Designing a minibinder for a Mur ligase C-terminal domain

A proline in a surface loop marks this site on the target, a Mur ligase C-terminal domain-containing protein from Streptococcus. The starting design, an 80-residue minibinder, lays a strand and loop along the stretch containing that proline and sets a helix against a nearby target helix. All structures and binding outcomes here are computed by a model rather than measured.

Target sequence: MLPFFFIDYAHNGDSLEKLLSVVEPHQAGNITLIIGAMGNKGESRRKDFGKVISQHPRISPILTTDDPNFEDPSAICTEIAKHINRPATIIVDRALSIKTALSKTKTSDDAVIIAEKGADAFQLVNGERTAYAGDRAIASQFL

Starting binder: MVEIEIKKENATVKVKLEDGYITAILQDKNGLPMAHGPVPVDLSKIKSEEELKEKMKKFAEESIAAFEEILEDLEELEEQ

Predicted complex (target, then binder):
């Protein structure tokens, strides 16, 4: 039995809200959200993501690395988490975060939502492109 | 920083208090860290060192339970 996976962009709080609102009515079980934020820009996005997640108590967030560039990925995740009204799980290794979300799906009522970092097959780390297989490819490894 | 270490299957859990927030951090021997939190602590409302220690201990217990659930789920996935 395959869990439901939803992979889409969440550019801001409004797009995240729409993504969560599309999935929640169709899934009665656990819903795990993989989300991060870009480094060196978009600081208002971190606050907005935390606030949206706070408004959706059914969502189990796993905060992870997007494109951290010159920022500490753990610090970016912590900033988002400080705006969530409950403790969050932080797993900075993005591949591990996706694996962990998949491990939490036990029935077809469970779902994983991946707020996609983009289609690029790299992560931007310290101004450099670092190899990254892609969210879809990683999720497929654990099905 | 207040540390409470639990050594289960070569993993260590540390709970730190930093800038009015409590965060629990899990590290195994392979360097695959996870964290749980942060949770704010209003230090102006803490009446004693014992009260602070108890709040951190309670959070440690909650975080350990969350980490253990993740580790169990990961183990089950690998067995499939």
């Amino acid at each position: 039995m395959l869990p439901f996976f939803f992979i889409d962009y969440a550019h801001n709080g409004d797009s995240l809200e729409k993504l969560l609102s599309v999935v929640e009515p169709h899934q009665a079980g656990n819903i795990t959200l993989i989300i991060g934020a870009m480094g060196n820009k978009g600081e208002s996005r971190r606050k907005d993501f935390g606030k949206v997640i706070s408004q959706h108590p059914r969502i189990s967030p796993i905060l992870t690395t997007d494109d951290p560039n010159f920022e500490d990925p753990s610090a970016i995740c912590t900033e988002i988490a400080k705006h969530i009204n409950r403790p969050a799980t932080i797993i900075v290794d993005r591949a591990l975060s996706i694996k962990t979300a998949l491990s939490k799906t036990k029935t077809s009522d469970d779902a994983v939502i991946i707020a996609e970092k983009g289609a690029d097959a790299f992560q931007l780390v310290n101004g450099e492109r670092t190899a990254y297989a892609g969210d879809r490819a990683i999720a497929s490894q654990f099905l | 920083m207040v540390e409470i270490e639990i050594k289960k299957e070569n993993a260590t859990v540390k709970v730190k208090l930093e800038d009015g927030y409590i965060t629990a951090i899990l590290q195994d021997k392979n360097g695959l860290p996870m964290a749980h939190g942060p949770v704010p602590v209003d230090l102006s409302k803490i009446k004693s060192e014992e009260e602070l220690k108890e709040k951190m201990k309670k959070f440690a217990e909650e975080s350990i339970a969350a980490f253990e659930e993740i580790l169990e789920d990961l183990e089950e996935l690998e067995e499939q």

Would Tyr21Trp/Gly37Asn/Val39Ala be a step backward for the starting binder?

Prediction: Yes, binding worsens greatly, and no reliable pose emerges. Originally, binder Tyr21 rests against target Lys82, Gly37 makes a backbone hydrogen bond with target Ala88, and Val39 touches target Pro87. Asparagine may crowd the backbone pairing and alanine offers the proline less surface, but the substitutions cannot be judged separately.

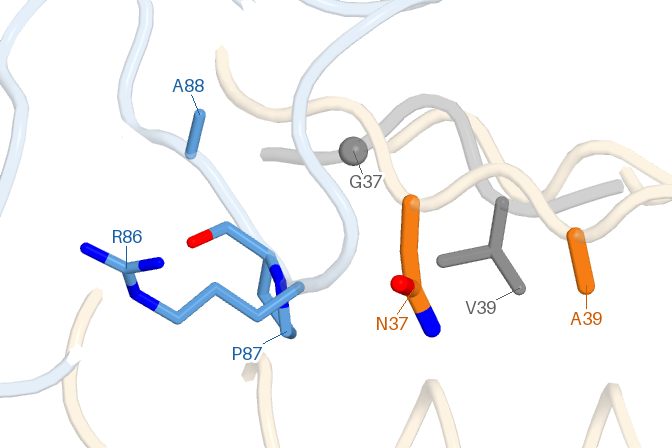
Gly37Asn and Val39Ala near target Arg86, Pro87 and Ala88, with old side chains gray, new ones orange and target residues blue. Dashes in these pictures mark polar contacts in a single prediction; a bond that most other predictions lack is treated as absent in the text.

Is the Pro38Val/Asp73Ala variant expected to retain less affinity than the starting design?

Prediction: Yes, much less, and its placement is uncertain. Binder Pro38 normally nestles against target Thr78, Ala81 and Lys82, while Asp73 touches target Ser103 and forms a salt bridge with Lys106. Valine lacks the ring that constrains the loop and alanine lacks the charge, so either could be responsible.

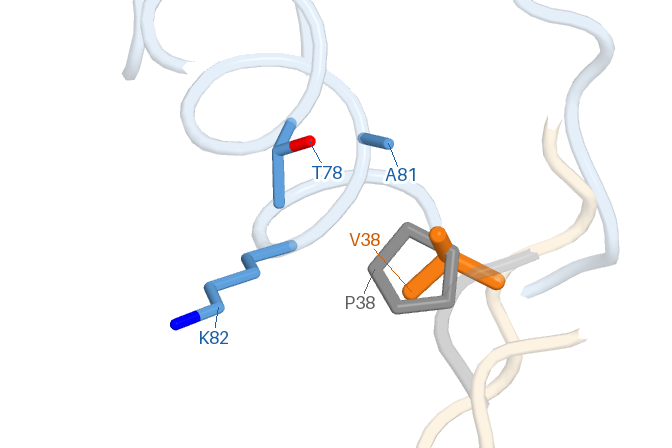
Pro38Val beside target Thr78, Ala81 and Lys82.

Is the modelled binder worse after Ala35Ile/Phe59Val?

Prediction: Yes, it binds worse. Binder Ile35 keeps alanine's packing and backbone hydrogen bond with target Ile90, gaining no new partner for its bulk. Val59 loses the phenylalanine's contact with target Pro87. That loss may matter, as may altered packing within the binder.

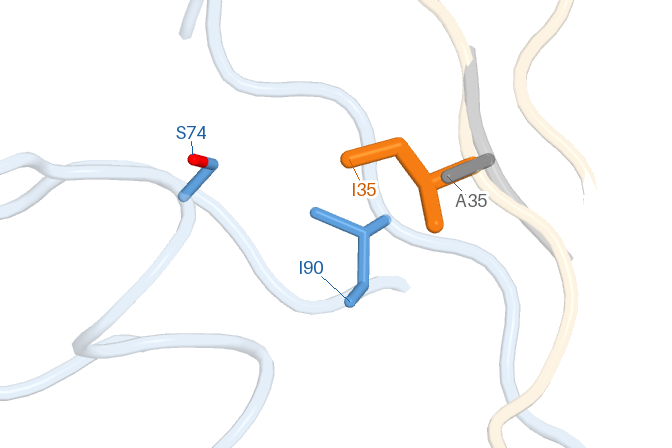
Ala35Ile beside target Ser74 and Ile90.

Should Asp73Asn/Glu76Gln/Leu77Ser bind less or more avidly than the starting design?

Prediction: Far less avidly. Both binder salt bridges to target Lys106 disappear: Asn73 makes a hydrogen bond instead, and Gln76 hardly reaches it. Where Leu77 covered target Lys99, Ser103 and Phe142, serine only grazes Ser103. Binder Leu32 also leaves target Leu96. The helix seems to need its charges, its hydrophobic bulk or both.

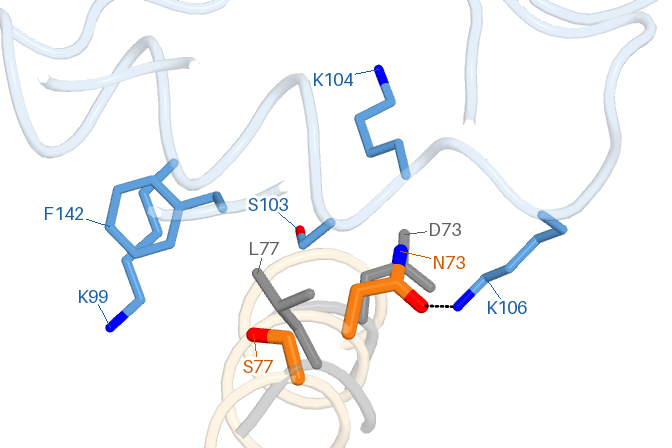
Asp73Asn and Leu77Ser with target Lys99, Ser103, Lys104, Lys106 and Phe142.

Would Tyr21Trp/His36Tyr/Leu77Phe set the modelled binder back?

Prediction: No, it is a step forward, and this becomes the best design so far. Binder Trp21 still meets target Lys82, and Tyr36 still meets target Pro87. Phe77 keeps leucine's partners, target Lys99, Ser103 and Phe142, and adds Leu102, although binder Leu32 loses its packing against target Leu96. The larger ring plausibly fills the helical patch better, but the gain belongs to all three substitutions together. Since Trp21 is tolerated here, the first variant's trouble more likely lay in the binder's loop.

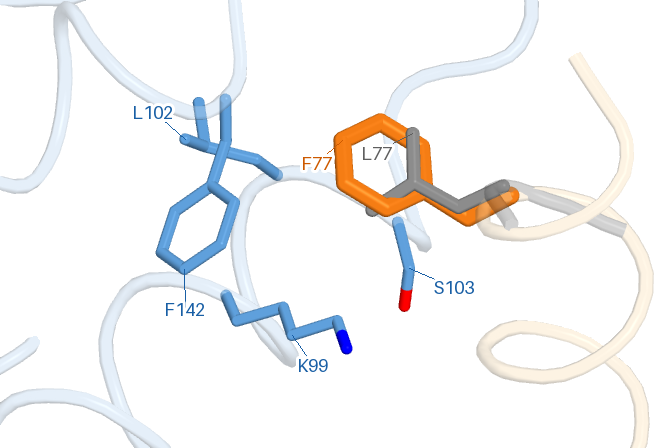
Leu77Phe among target Lys99, Leu102, Ser103 and Phe142.

Does the model give Met34Phe/Phe77His less affinity than the best design so far?

Prediction: Yes, it retains less. Binder Phe34 keeps methionine's contact with target Ile91 and adds Leu96. His77 still touches target Ser103 and gains a hydrogen bond to the backbone of Phe142, but stops packing against Lys99, Leu102 and Phe142. A polar bond may be poor compensation for that hydrophobic cover.

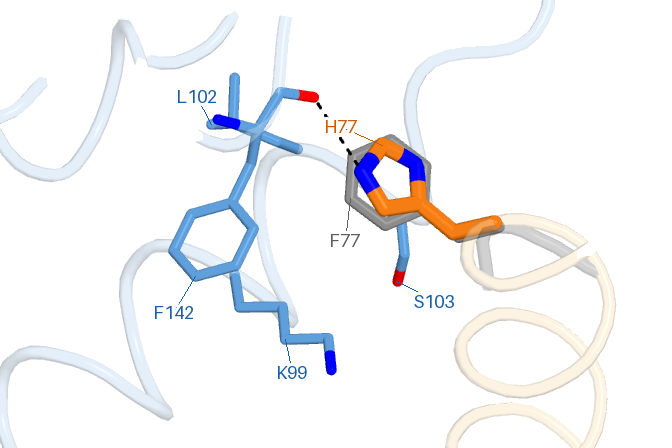
Phe77His with target Lys99, Leu102, Ser103 and Phe142.

Is Gly37Val/Val39Asn computed to bind worse than the best design so far?

Prediction: Yes, much worse. Binder Val37 leans on target Pro87 and Thr89 but loses glycine's backbone bond to Ala88, and Asn39 only brushes Pro87. The backbone bond to target Ile90 passes from binder Ala35 to Tyr36, Pro38 now touches Ile90, and binder Met34 leaves target Ile91. The strand appears to slip out of register, perhaps because the original pairing leaves no room for a side chain at 37.

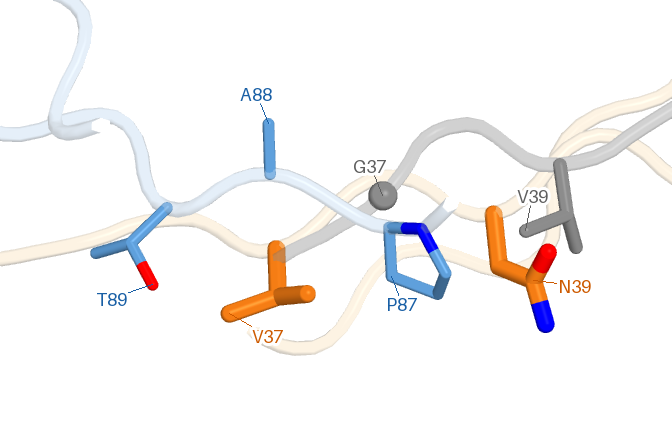
Gly37Val and Val39Asn along target Pro87, Ala88 and Thr89.

Should Val39Tyr/Glu69Lys/Leu74Glu bind less or more avidly than the best design so far?

Prediction: Far less avidly, with no dependable pose. Beforehand, binder Val39 sits on target Pro87, Glu69 skims target Lys104, and Leu74 lies against target Lys99 and Thr100. A bulky tyrosine, a positive charge near a lysine and an acid replacing nonpolar packing are all plausible liabilities.

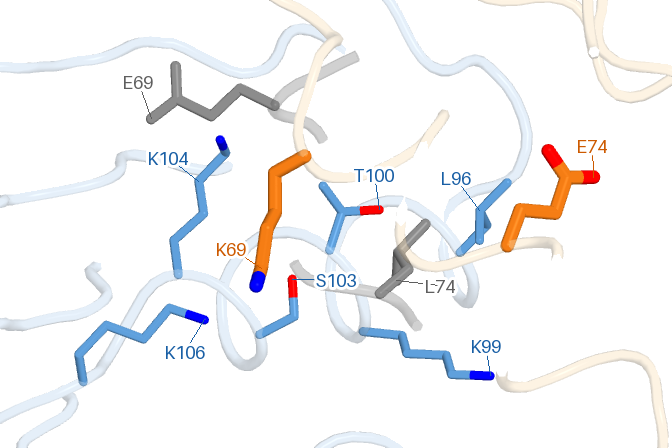
Leu74Glu and Glu69Lys, laid onto the earlier design's pose, with target Leu96, Lys99, Thr100, Ser103, Lys104 and Lys106.

Would Leu32Ile/Pro33Thr be a step backward in the model?

Prediction: No, binding improves, and this is now the best design so far. Binder Ile32 sits against target Leu96, which leucine had been only grazing. Thr33 lightly touches target Ile91, whereas proline had no lasting contact. Both new residues branch close to the backbone and suit a strand, so together they may position this segment better.

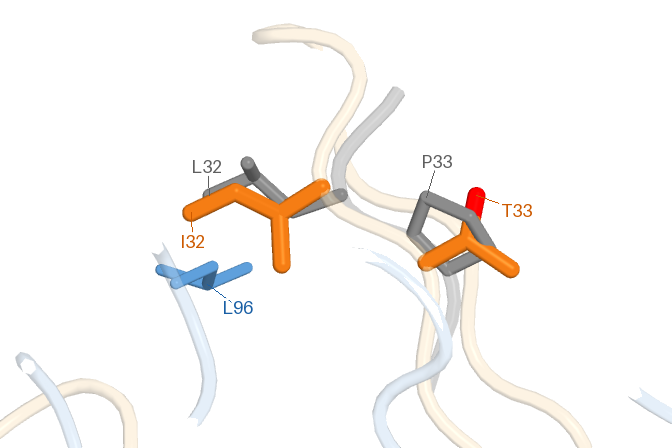
Leu32Ile and Pro33Thr near target Leu96.

Is Trp21Tyr/Ile32Phe/Gly37Leu expected to retain less affinity than the best design so far?

Prediction: Yes, far less, and the model cannot place it reliably. The replaced binder residues touched target Lys82, Leu96 and Ala88, respectively. Tyr21 was compatible with the starting pose, which points toward the other substitutions. Leu37 fits the idea that side chains disrupt the pairing with Ala88, though Phe32 could also contribute.

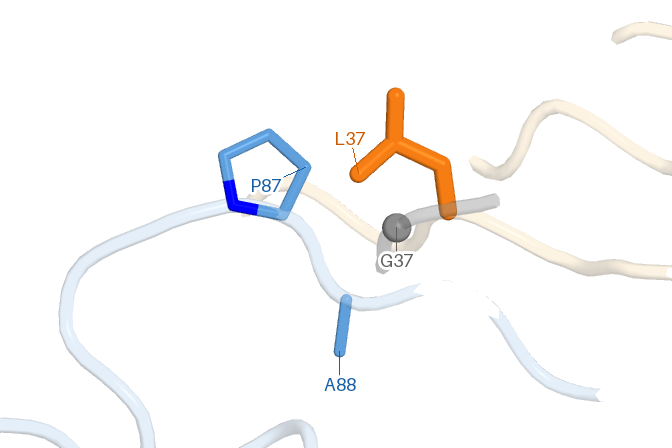
Gly37Leu, laid onto the earlier design's pose, beside target Pro87 and Ala88.

Is the modelled binder worse after Trp21Phe/Phe59Ala/Leu74Met?

Prediction: Yes, it binds worse than the best design so far. Binder Phe21 keeps the contact with target Lys82, and Met74 those with Lys99 and Thr100. Ala59 gives up a faint touch on target Pro87. Elsewhere, binder Pro38 loses target Thr78, and binder Asp73 loses a salt bridge it had acquired with target Lys104. The smaller side chains may support the binder's shape less well.

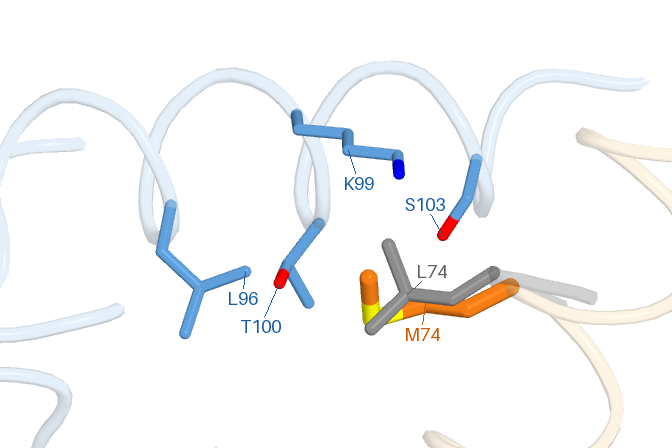
Leu74Met with target Leu96, Lys99, Thr100 and Ser103.

Should Phe59Leu/Ile70Ser bind less or more avidly than the best design so far?

Prediction: Much less avidly. Binder Leu59 makes no lasting target contact, and Ser70 trades isoleucine's packing on target Thr100 for a hydrogen bond to Lys104. Binder Leu74 moves off Thr100 and gains target Ser103, while binder Ile32 loses target Leu96. The new bond apparently cannot offset the disturbed nonpolar packing.

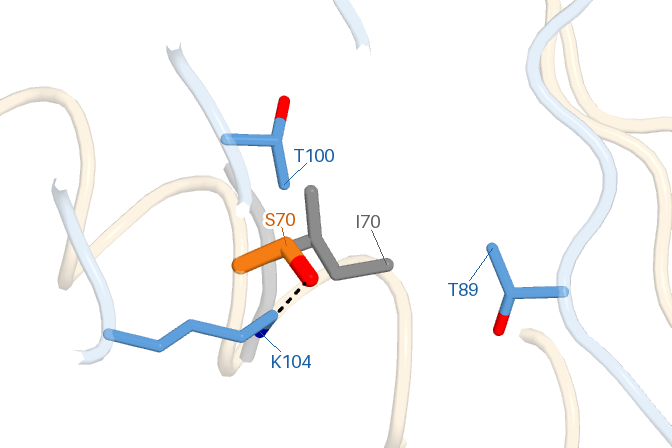
Ile70Ser near target Thr89, Thr100 and Lys104.

Would Met34Leu/Phe77Tyr be a step backward in the model?

Prediction: No, more like standing still, so the best design so far is kept. Binder Leu34 settles against target Ile91, where methionine now only skims Ile90 and Ile91. Tyr77 loses target Lys99 but keeps Leu102, Ser103 and Phe142, adding a hydrogen bond to the Phe142 backbone. Histidine made that bond too, so tyrosine's retained ring packing may be why it is better tolerated.

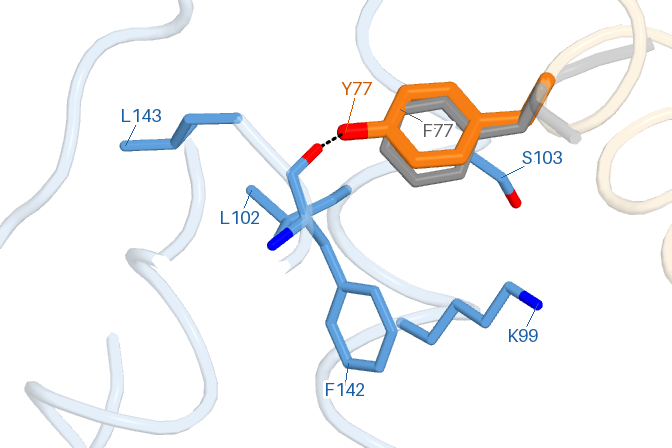
Phe77Tyr with target Lys99, Leu102, Ser103, Phe142 and Leu143.

Does the model give Met34Ser/Leu74His/Phe77Gln less affinity than the best design so far?

Prediction: Yes, far less. Binder Ser34 remains marginal beside target Ile90 and Ile91, while His74 and Gln77 lose all the stable contacts of their predecessors. The binder shifts: its Ile70 moves from target Thr100 to Ile91, its Asp73 leaves target Ser103 and pairs with Lys99, its Glu69 meets Ser103, and its Ile32 leaves target Leu96. The hydrophobic pair at 74 and 77 probably helps hold the helix in place.

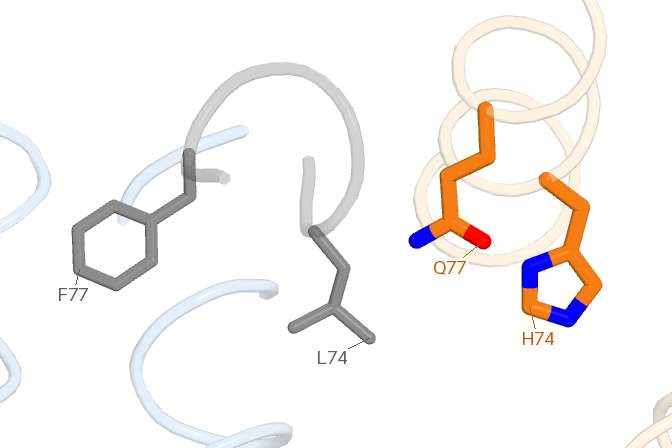
Phe77Gln and Leu74His, with the old binder laid onto the new pose and no target residue close enough to draw.

Is Met34Tyr/Tyr36Leu/Pro38Asp computed to bind worse than the best design so far?

Prediction: Yes, much worse, with no trustworthy pose. Binder Met34 contributed little direct contact, but Tyr36 covered target Pro87, and Pro38 fitted against target Thr78, Ala81 and Lys82. Losing either ring could hurt, and aspartate may be ill suited to proline's close packing despite the nearby lysine.

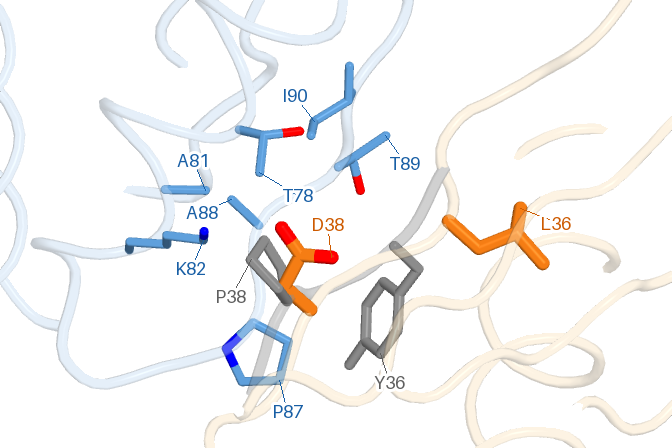
Pro38Asp and Tyr36Leu, laid onto the earlier design's pose, with target Thr78, Ala81, Lys82 and Pro87 through Ile90.

Should Tyr36Gln/Pro38Ala/Asp73Asn bind less or more avidly than the best design so far?

Prediction: Far less avidly, and its position is unresolved. The binder gives up the rings at 36 and 38, along with the charge that paired Asp73 with target Lys104 and Lys106. Every variant replacing Pro38 lacks a reliable pose, which suggests it matters, although it is never changed alone.

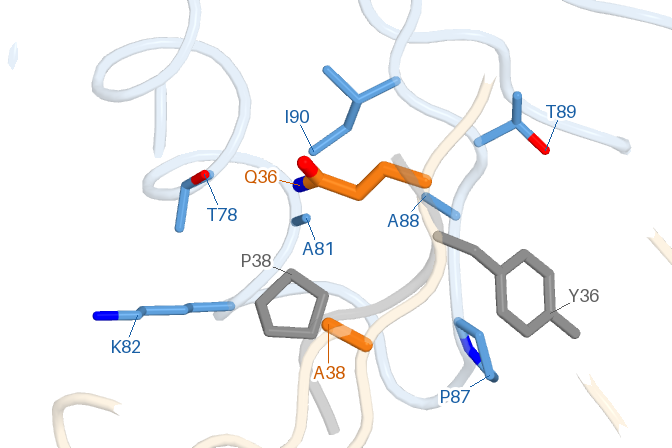
Tyr36Gln and Pro38Ala, laid onto the earlier design's pose, with target Thr78, Ala81, Lys82 and Pro87 through Ile90.

The best design overall carries Tyr21Trp/Leu32Ile/Pro33Thr/His36Tyr/Leu77Phe. It is predicted to bind far better than the starting design, with a confidently modelled interface.

Final binder: MVEIEIKKENATVKVKLEDGWITAILQDKNGITMAYGPVPVDLSKIKSEEELKEKMKKFAEESIAAFEEILEDLEEFEEQ

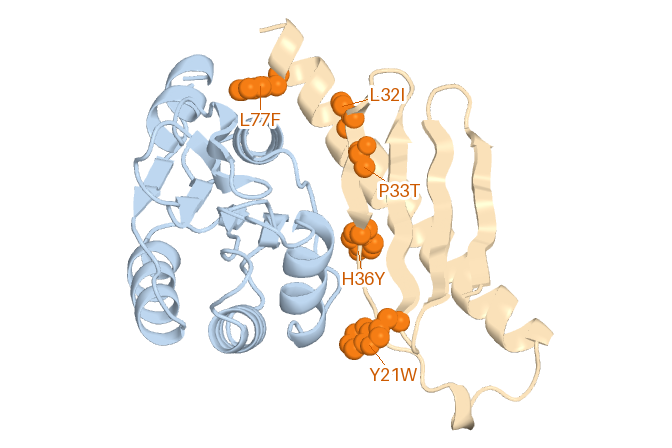
The final complex, with the target pale blue, the binder pale orange and side chains that differ from the start as orange spheres.

What does this target want from a binder?

The predictions favor backbone pairing from binder Ala35 and Gly37 to target Ile90 and Ala88. Around that pairing, they favor Pro38 against target Thr78, Ala81 and Lys82, an aromatic ring at 36 and a compact valine at 39 on target Pro87, Trp21 on target Lys82, and Ile32, with Thr33 beside it, reaching target Leu96.

On the binder's helix, they favor hydrophobic Ile70 and Leu74 over target Lys99 and Thr100, and phenylalanine or perhaps tyrosine at 77 against target Leu102, Ser103 and Phe142. Acidic Asp73, Glu76 and Glu78 complement target Lys99, Lys104 and Lys106.

Because substitutions were always tested in groups, these preferences are inferences. The modelled results argue against adding a side chain at binder position 37, replacing Pro38, shrinking Phe59, neutralizing Asp73, or putting polar residues in place of the hydrophobic ones at 70, 74 and 77, even for a new hydrogen bond.